Engineer: The target is the CHRD domain-containing protein from Fulvivirga, and the binder is a nanobody.
Target sequence: MKKLLLIVSLIWITSCNEEEEVSDYTGNQVTYDLIQSSDFPIQGTATFRERRDSNIELLIELTGTEGEIEHPAHLHYGDVSTSDAEVAKLLLPVRGTSGKSVTIFNRLNDETLITYNDMLTFDGHIKVHLDGGANKSTILASGNIGSAYTKNPSTGRKDVSDCKME
Starting nanobody sequence: EVQLVESGGGVVQPGGSLRLSCAASGSTSSIAAMAWYRQAPGKQRELVALINFNGNTRSADSVKGRFTISRVNAKDTVYLQMNSLRPEDTALYYCYMKVAGWDSDEKYWGQGTLVTVSS

Folding the sequences together gives this model.
């Protein structure tokens, strides 16, 4: 009896809305389209949110994914049409069952420190791949972000013709 | 497999200079960053200086203006020039290298080289 009451009291004290009164986010965010880039009918968005702890939260949301597969996701430097673009950041894979990936970061793969404001002018693009094995050249969805988006807001399916057949 | 070999540590008087060297064996084409970390007795390992594949650098505030990291691409070698050394710079200095891969990064640490600053 006493142990159960103590557990309930501790739960109520710790959940006294302290965390709900202060958001983890500043309210700043930006969303970019991820355009269907293969014969698979998969497309969606990439949303960057600024966190109060100075981290960036990148949410990828795709429709049309399915199954127990993880789709590799990368942030690359440069325009989405750039051949052999260097990887700027390895993102968490998009889960087939949810169509979602959330990556929280404050630095690129090369250890460059990066903020939400830096992402607004970042010259780069996002690619989501079918898988990491034999089909890694098949791009499910892709799109420019930051300054690459401002210069070339990629739309349509022009990148689909560059995918290799397996 | 990549191995990191540090050299250049030793005993030096306050105000003196040392140059640390770190050479990578089994080099790769995908080095994302190289760095020096240090750990003093009873303290956590901390970043001293870092250089990325583009040659951009950053340093801990405690060493800015005194320590300079540099890299020679042809040798896969990173240096730490340490000037105006202070007793609080006494630590085991570790070389660090990050290699970018398709699915994951690989991180490598050297064995460490001891720097002692005392009169």
């Amino acid at each position: 009896m006493k142990k159960l009451l103590l557990i309930v009291s501790l739960i109520w004290i710790t959940s006294c809305n302290e965390e709900e009164e202060v958001s983890d986010y500043t309210g700043n965010q930006v969303t970019y389209d991820l355009i269907q880039s293969s014969d698979f009918p998969i497309q969606g968005t990439a949303t960057f949110r600024e966190r109060r702890d100075s981290n960036i939260e990148l949410l990828i949301e795709l429709t049309g994914t399915e199954g127990e597969i993880e789709h590799p996701a990368h942030l690359h430097y440069g325009d989405v049409s750039t051949s052999d673009a260097e990887v700027a950041k390895l993102l968490l894979p998009v889960r087939g069952t949810s169509g979602k990936s959330v990556t929280i970061f404050n630095r690129l793969n090369d250890e460059t420190l990066i903020t939400y404001n830096d992402m607004l002018t970042f010259d780069g693009h996002i690619k989501v791949h079918l898988d990491g094995g034999a089909n890694k050249s098949t791009i499910l969805a892709s799109g420019n972000i930051g300054s690459a988006y401002t210069k070339n807001p990629s739309t349509g399916r022009k990148d689909v013709s560059d995918c290799k057949m397996e | 497999e990549v191995q990191l070999v540090e050299s250049g540590g030793g005993v030096v008087q306050p105000g003196g200079s040392l140059r640390l060297s770190c050479a990578a064996s089994g080099s790769t084409s995908s080095i994302a960053a190289m760095a020096w970390y240090r750990q003093a007795p009873g303290k956590q390992r901390e970043l001293v200086a870092l250089i990325n594949f583009n040659g951009n650098t950053r340093s801990a505030d405690s060493v800015k203006g005194r320590f300079t990291i540099s890299r020679v691409n042809a040798k896969d070698t990173v240096y730490l020039q340490m000037n105006s050394l202070r007793p609080e710079d006494t630590a085991l200095y570790y070389c660090y290298m990050k290699v970018a891969g398709w699915d994951s990064d690989e991180k490598y640490w050297g064995q460490g080289t001891l720097v002692t600053v005392s009169s």
Everything discussed here, structures and effects on binding alike, comes from computation, and no experiment has checked any of it. The first substitution is in CDR3. Is there any predicted binding penalty from Lys98→Arg?

Analyst: None; it's a predicted bonus, a plain one, and Arg98 joins the template. Numbering runs sequentially along each chain. In the starting design, the side chain of binder Lys98 hydrogen-bonds to the backbone of target Asn109 and forms a salt bridge with target Glu111. Arg98 keeps both and adds a hydrogen bond to the backbone of target Leu108, while binder Ala100 now packs against Asn109. The larger, still positive arginine probably helps through that extra bond, even though it sits near target Lys89, which has the same charge.

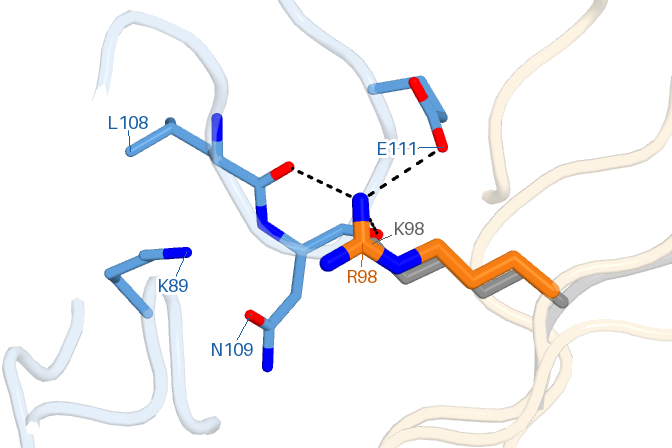
Close-up of Lys98→Arg, with the old side chain in gray, the new one in orange and target residues Lys89, Leu108, Asn109 and Glu111 in blue. These views use one predicted model apiece and draw its polar contacts as dashes; the description keeps to bonds found in a majority of the models.

Engineer: Now CDR1. Suppose someone swaps in Ala32→Gln. Would that be an upgrade for predicted binding?

Analyst: No, a downgrade, and a large one by the predictions, so the template keeps Ala32. There, the small alanine rests against target Asp110. With Gln32, the model does not settle on a trustworthy placement of the nanobody, so there are no new contacts to read. The old contact alone does not explain so large a drop.

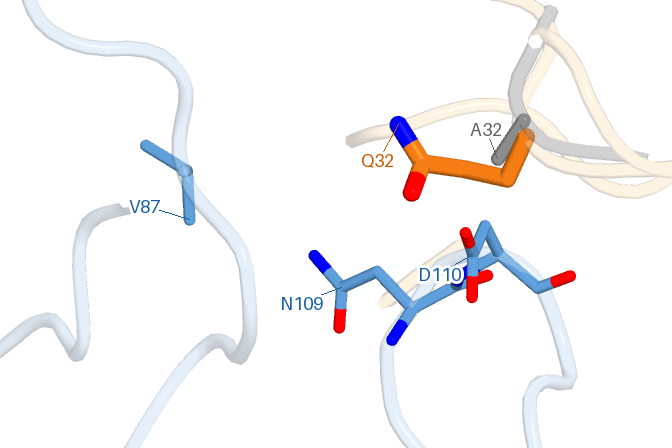
Close-up of Ala32→Gln laid onto the earlier design's pose, with target residues Val87, Asn109 and Asp110 drawn.

Engineer: Back to CDR3. Say we engineer Asp103→Glu into the binder. Gain, loss, or no real change in predicted binding?

Analyst: Loss, and a large one in the predictions; Asp103 stays. This substitution keeps the negative charge and lengthens the side chain. In the template, Asp103 only grazes target Leu90, and the Glu103 variant gives no dependable complex to compare with it. The contacts therefore leave the result unexplained.

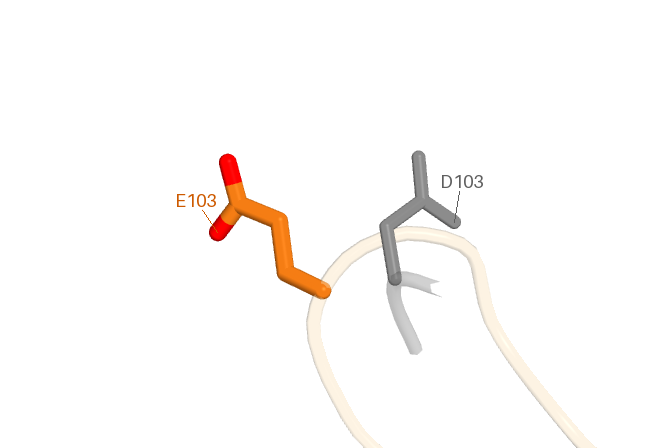
Close-up of Asp103→Glu laid onto the earlier design's pose, where no target residue is close enough to be drawn.

Engineer: In CDR2, how is the predicted favourability of binding affected by Phe53→Ile?

Analyst: It goes up, plainly, and Ile53 enters the template beside Arg98. Phe53 packs on target Asp110, whereas Ile53 makes no lasting contact with the target. An aromatic ring against a charged aspartate is probably not a valuable pairing, so giving it up may cost little. That makes the loss of contact tolerable, but the contacts do not show where the improvement comes from.

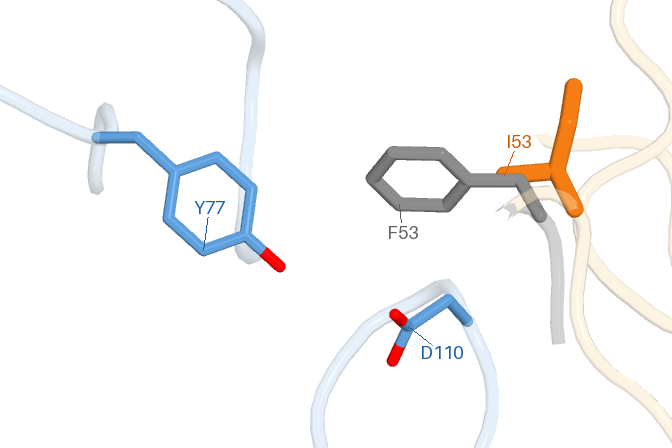
Close-up of Phe53→Ile, with target residues Tyr77 and Asp110 drawn.

Engineer: With Ile53 in place, can you tell me whether Arg98→Lys improves or worsens predicted binding to the target?

Analyst: It worsens it, by a large margin in the predictions, so Arg98 remains. Lys98 still bonds to the backbone of target Asn109 and keeps its salt bridge with Glu111. It loses the hydrogen bond to the backbone of Leu108 and its own packing on Asn109. Two neighbours lose contacts as well: binder Tyr96 its hydrogen bond to Glu111, and Ala100 its packing on Asn109. Positive charge alone is apparently not enough here; the larger arginine seems to hold more of this loop together.

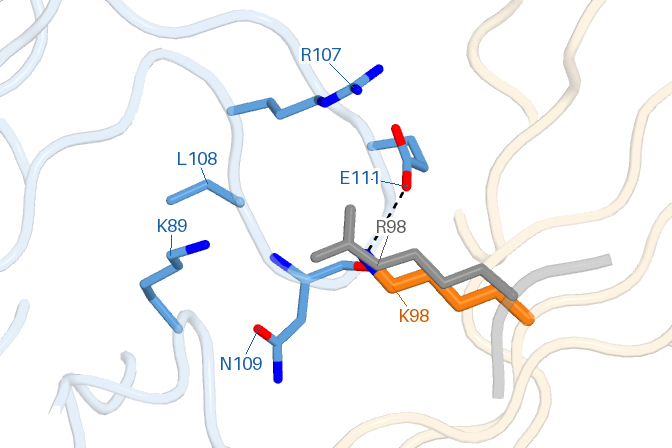
Close-up of Arg98→Lys, with target residues Lys89, Arg107, Leu108, Asn109 and Glu111 drawn.

Engineer: Statement: in this template, with Arg98 and Ile53, Ala32→Gln would impair predicted recognition of the target. True?

Analyst: True, recognition is predicted to be impaired, and severely. The template keeps Ala32, which now makes only light contact with target Asn109 and Asp110. Once more, the glutamine variant yields no pose firm enough to interpret. Glutamine is larger and more polar than alanine, but nothing in the contacts shows how that would cause the drop.

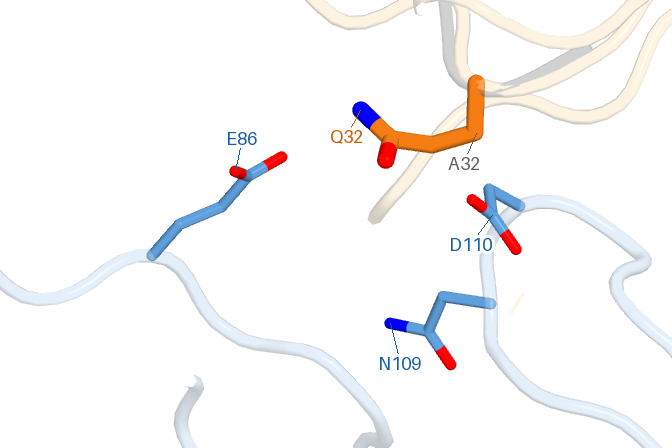
Close-up of Ala32→Gln laid onto the earlier design's pose, with target residues Glu86, Asn109 and Asp110 drawn.

Engineer: One position along in CDR1, is there any predicted binding penalty from Ala33→Ser?

Analyst: Yes, a penalty, and a heavy one in the predictions; Ala33 stays. In the template, this alanine packs against target Glu111, the same residue that Arg98 engages through its salt bridge. Serine is only slightly larger but adds a polar hydroxyl. The model finds no reliable arrangement for the variant, so whether that hydroxyl disturbs the packing remains a guess.

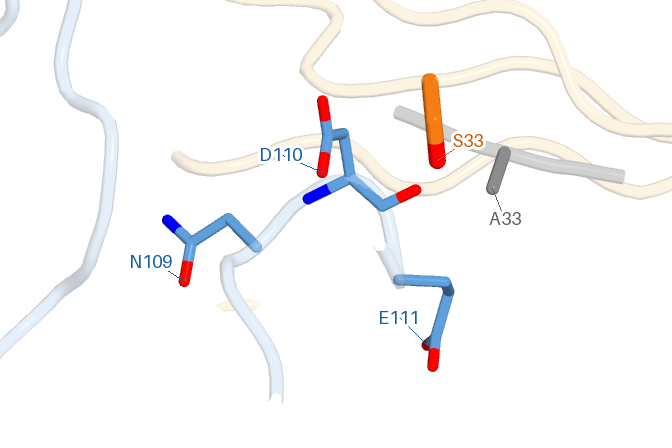
Close-up of Ala33→Ser, with target residues Asn109, Asp110 and Glu111 drawn.

Engineer: Returning to CDR2, suppose someone swaps in Ile53→Lys. Would that be an upgrade for predicted binding?

Analyst: Yes, a plain upgrade by the predictions, and Lys53 replaces Ile53 in the template. The isoleucine has no steady partner on the target. Lys53 forms a salt bridge with target Glu86, and that pairing of opposite charges is the likely source of the gain.

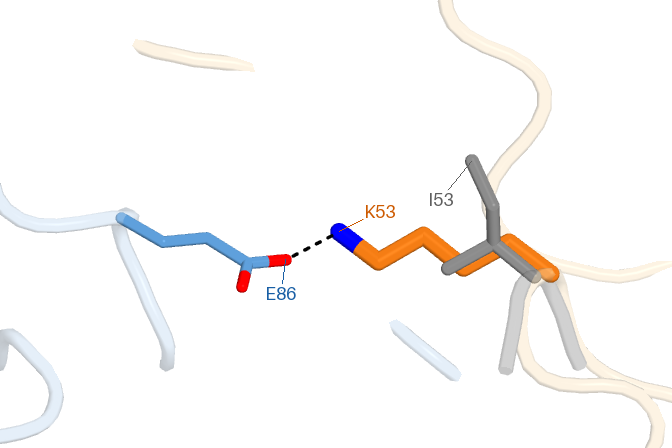
Close-up of Ile53→Lys, with target residue Glu86 drawn.

Engineer: The template now carries Arg98 and Lys53. Say we engineer Ala32→Gln into it. Gain, loss, or no real change in predicted binding?

Analyst: No real change, according to the predictions, and the substitution is not carried forward. This time the variant can be read: Gln32 packs on target Asn109 and Asp110, where Ala32 only brushes them. Meanwhile, binder Asn52 loses its hydrogen bond to Asp110. The new packing and the lost bond may roughly cancel. The same substitution fares far worse in the two earlier templates, so its predicted effect depends on the surrounding design.

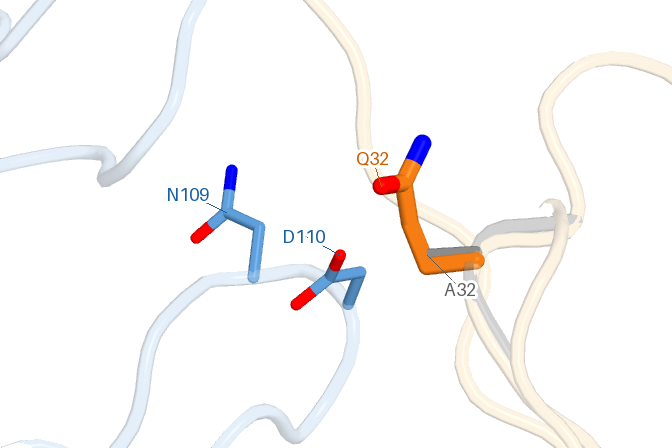
Close-up of Ala32→Gln, with target residues Asn109 and Asp110 drawn.

Engineer: In CDR3, how is the predicted favourability of binding affected by Ser104→Gly?

Analyst: It goes down, by a lot, and Ser104 is kept. The substitution removes a small polar side chain that has only slight contact with target Leu90. The model offers no convincing complex for Gly104. So little contact is at stake that it cannot account for the size of the loss.

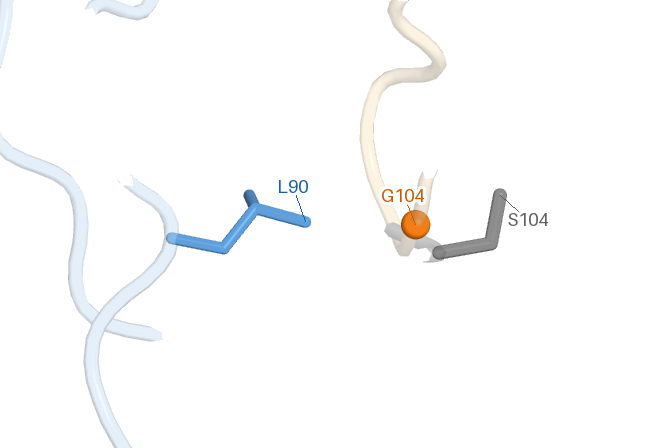
Close-up of Ser104→Gly, with target residue Leu90 drawn.

Engineer: Can you tell me whether Asn52→Val, in CDR2, improves or worsens predicted binding to the target?

Analyst: It worsens it, with a large predicted loss, so Asn52 stays in the template. Asn52 both hydrogen-bonds to target Asp110 and packs on it. Valine has a nonpolar side chain that cannot make such a bond, which probably contributes to the loss. The pose for Val52 is too uncertain to show what replaces the old contacts.

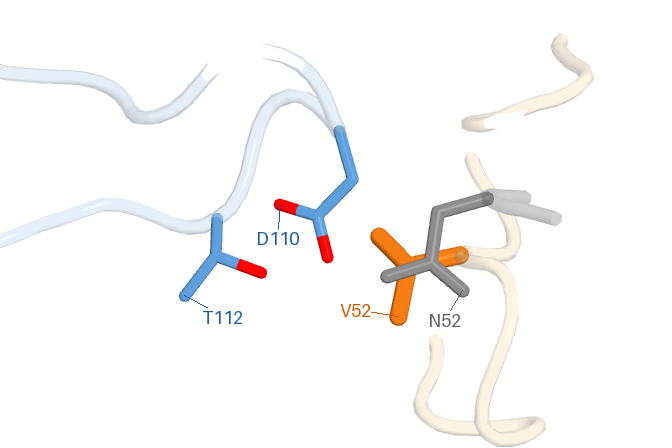
Close-up of Asn52→Val, with target residues Asp110 and Thr112 drawn.

Engineer: Statement: Trp102→Leu, in CDR3, would impair predicted recognition of the target. True?

Analyst: True, recognition is predicted to be impaired, and badly; Trp102 is retained. The tryptophan packs on target Pro72, His74, His129, Gly132 and Lys136, and its backbone hydrogen-bonds to His74. Leucine is smaller and not aromatic, so it probably cannot cover the same surface. The model gives no reliable pose for Leu102, so the contacts it would keep are unknown.

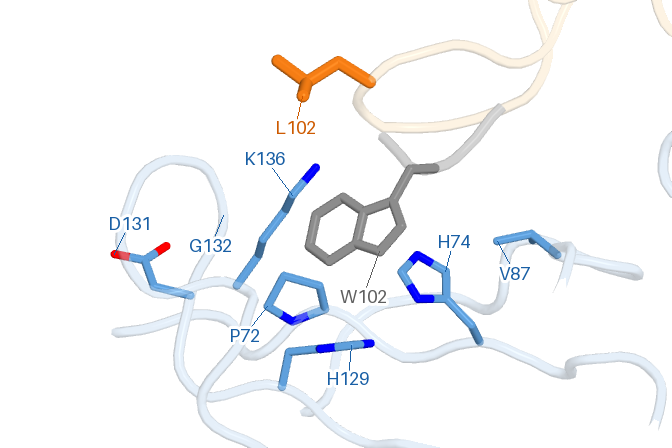
Close-up of Trp102→Leu laid onto the earlier design's pose, with target residues Pro72, His74, Val87, His129, Asp131, Gly132 and Lys136 drawn.

Engineer: Is there any predicted binding penalty from Trp102→Phe?

Analyst: Yes, a plain penalty in the predictions, and Trp102 stays. Phe102 touches the same five target residues and keeps the backbone hydrogen bond to His74, so the list of contacts does not reveal the cause. The smaller ring probably covers less of the surface than tryptophan does.

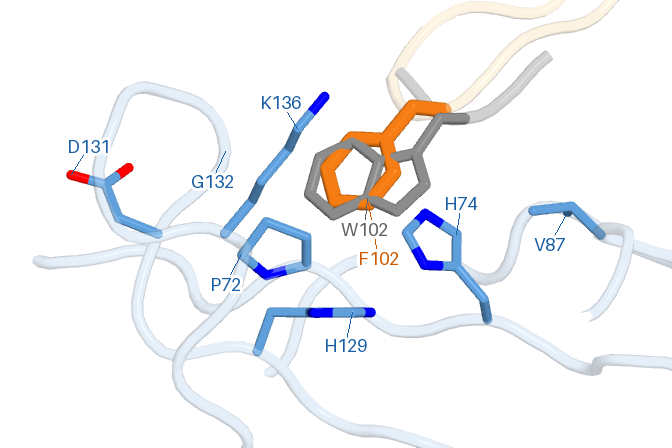
Close-up of Trp102→Phe, with target residues Pro72, His74, Val87, His129, Asp131, Gly132 and Lys136 drawn.

Engineer: In CDR1, suppose someone swaps in Ala32→Leu. Would that be an upgrade for predicted binding?

Analyst: No, a downgrade, and a large one by the predictions; Ala32 remains. Leu32 packs on target Asn109 and Asp110 more fully than alanine does, but other contacts disappear. Asn52 loses its hydrogen bond to Asp110, Arg98 its bond to the backbone of Leu108, and Ala100 its packing on Asn109. Gln32 also costs the Asn52 bond in this template, yet is predicted to be neutral, so that loss alone is not a sufficient explanation. A bulky nonpolar side chain is probably a poor match for polar Asn109 and charged Asp110.

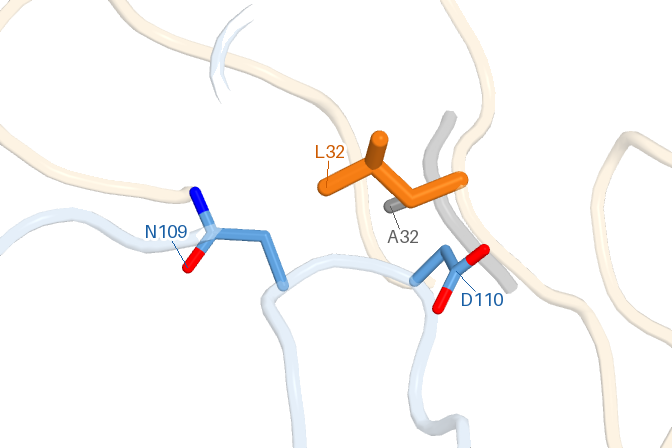
Close-up of Ala32→Leu, with target residues Asn109 and Asp110 drawn.

Engineer: Say we engineer Arg58→Asn into CDR2. Gain, loss, or no real change in predicted binding?

Analyst: Loss, and a large one in the predictions, so Arg58 is kept. The arginine side chain hydrogen-bonds to the backbone of target Glu111 and packs on Leu113, despite lying close to the like-charged Arg107. Asn58 has no stable contact with the target. The shorter side chain probably cannot make up for what the arginine provides.

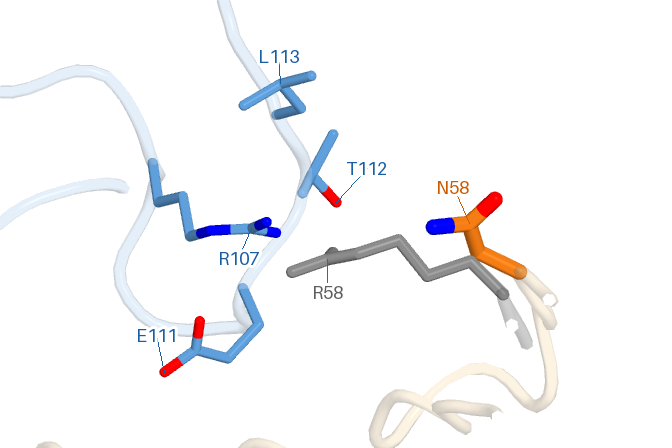
Close-up of Arg58→Asn, with target residues Arg107, Glu111, Thr112 and Leu113 drawn.

Engineer: In CDR3, how is the predicted favourability of binding affected by Gly101→Thr?

Analyst: It is essentially unaffected, and the template keeps Gly101. The glycine lightly touches target Val87, Leu90 and Asn109; Thr101 lightly touches only Leu90. Such marginal contacts probably contribute little, which would fit the flat result.

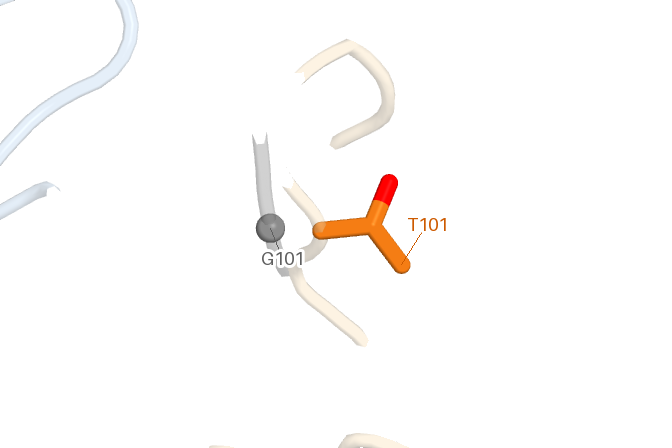
Close-up of Gly101→Thr, where no target residue is close enough to be drawn.

Engineer: Can you tell me whether Trp102→Tyr improves or worsens predicted binding to the target?

Analyst: It worsens it, by a large predicted margin, and Trp102 stays. Tyr102 keeps the backbone hydrogen bond to target His74, packs on His74, Val87 and Lys136, and gains a hydrogen bond to His129. It gives up the packing on Pro72 and Gly132. The added polar contact apparently does not compensate for tryptophan's larger aromatic surface.

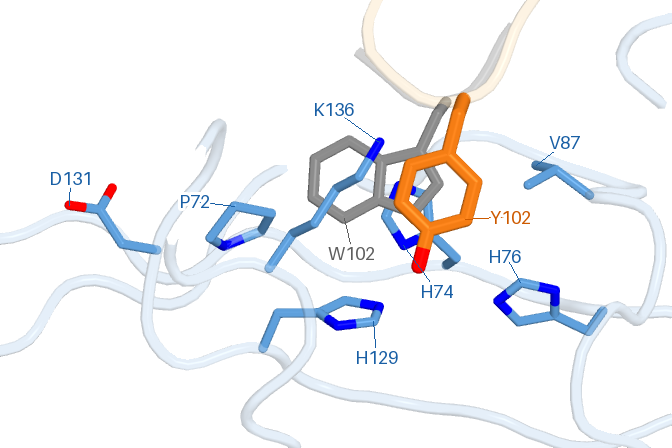
Close-up of Trp102→Tyr, with target residues Pro72, His74, His76, Val87, His129, Asp131 and Lys136 drawn.

Engineer: Which design comes out best overall, and how does it compare with the start?

Analyst: The best is the template carrying Lys98→Arg + Phe53→Lys, with position 53 having passed through isoleucine. It is predicted to bind far better than the starting nanobody, and its modelled interface is a confident one.
Final nanobody sequence: EVQLVESGGGVVQPGGSLRLSCAASGSTSSIAAMAWYRQAPGKQRELVALINKNGNTRSADSVKGRFTISRVNAKDTVYLQMNSLRPEDTALYYCYMRVAGWDSDEKYWGQGTLVTVSS

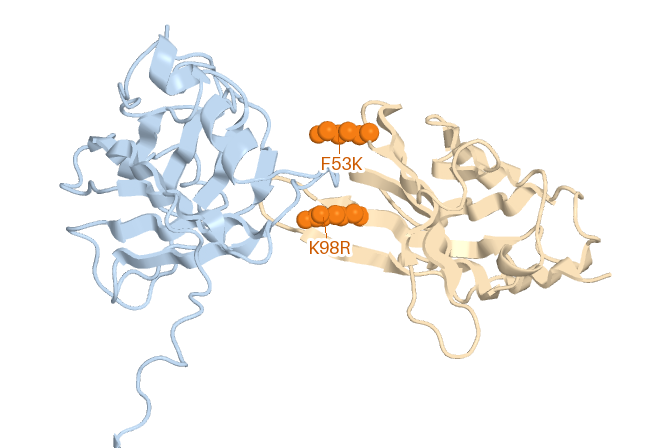
The whole final complex, with the target in pale blue, the binder in pale orange and the side chains that differ from the start as orange spheres.

Engineer: What, then, does this target want from a binder?

Analyst: The predictions favor a nanobody that grips the target loop from Arg107 to Leu113 and places a large aromatic side chain on the surface around His74 and His129. For the loop, position 98 favors arginine over lysine in both comparisons: the positive charge pairs with Glu111, and the larger side chain reaches more of the loop's backbone. Arg58 supports the same loop, and asparagine is a poor substitute. Position 52 favors a polar side chain able to hydrogen-bond with Asp110; valine is predicted to do badly there.

At position 53, a positive charge that can meet Glu86 is favored over isoleucine, which in turn is favored over phenylalanine. Position 102 calls for tryptophan: phenylalanine, tyrosine and leucine are all predicted to be worse, phenylalanine least so.

In CDR1, small side chains look safest. Ala33 packs on Glu111, and even serine is predicted to be costly there. At position 32, leucine is best avoided, while glutamine ranges from very poor to neutral depending on the template. Asp103 and Ser104 are best left alone, although their slight contacts do not explain why, whereas position 101 appears to tolerate threonine. Leu50 and Tyr96 also meet Glu111 in the final model, but neither is varied here, so their preferences remain open.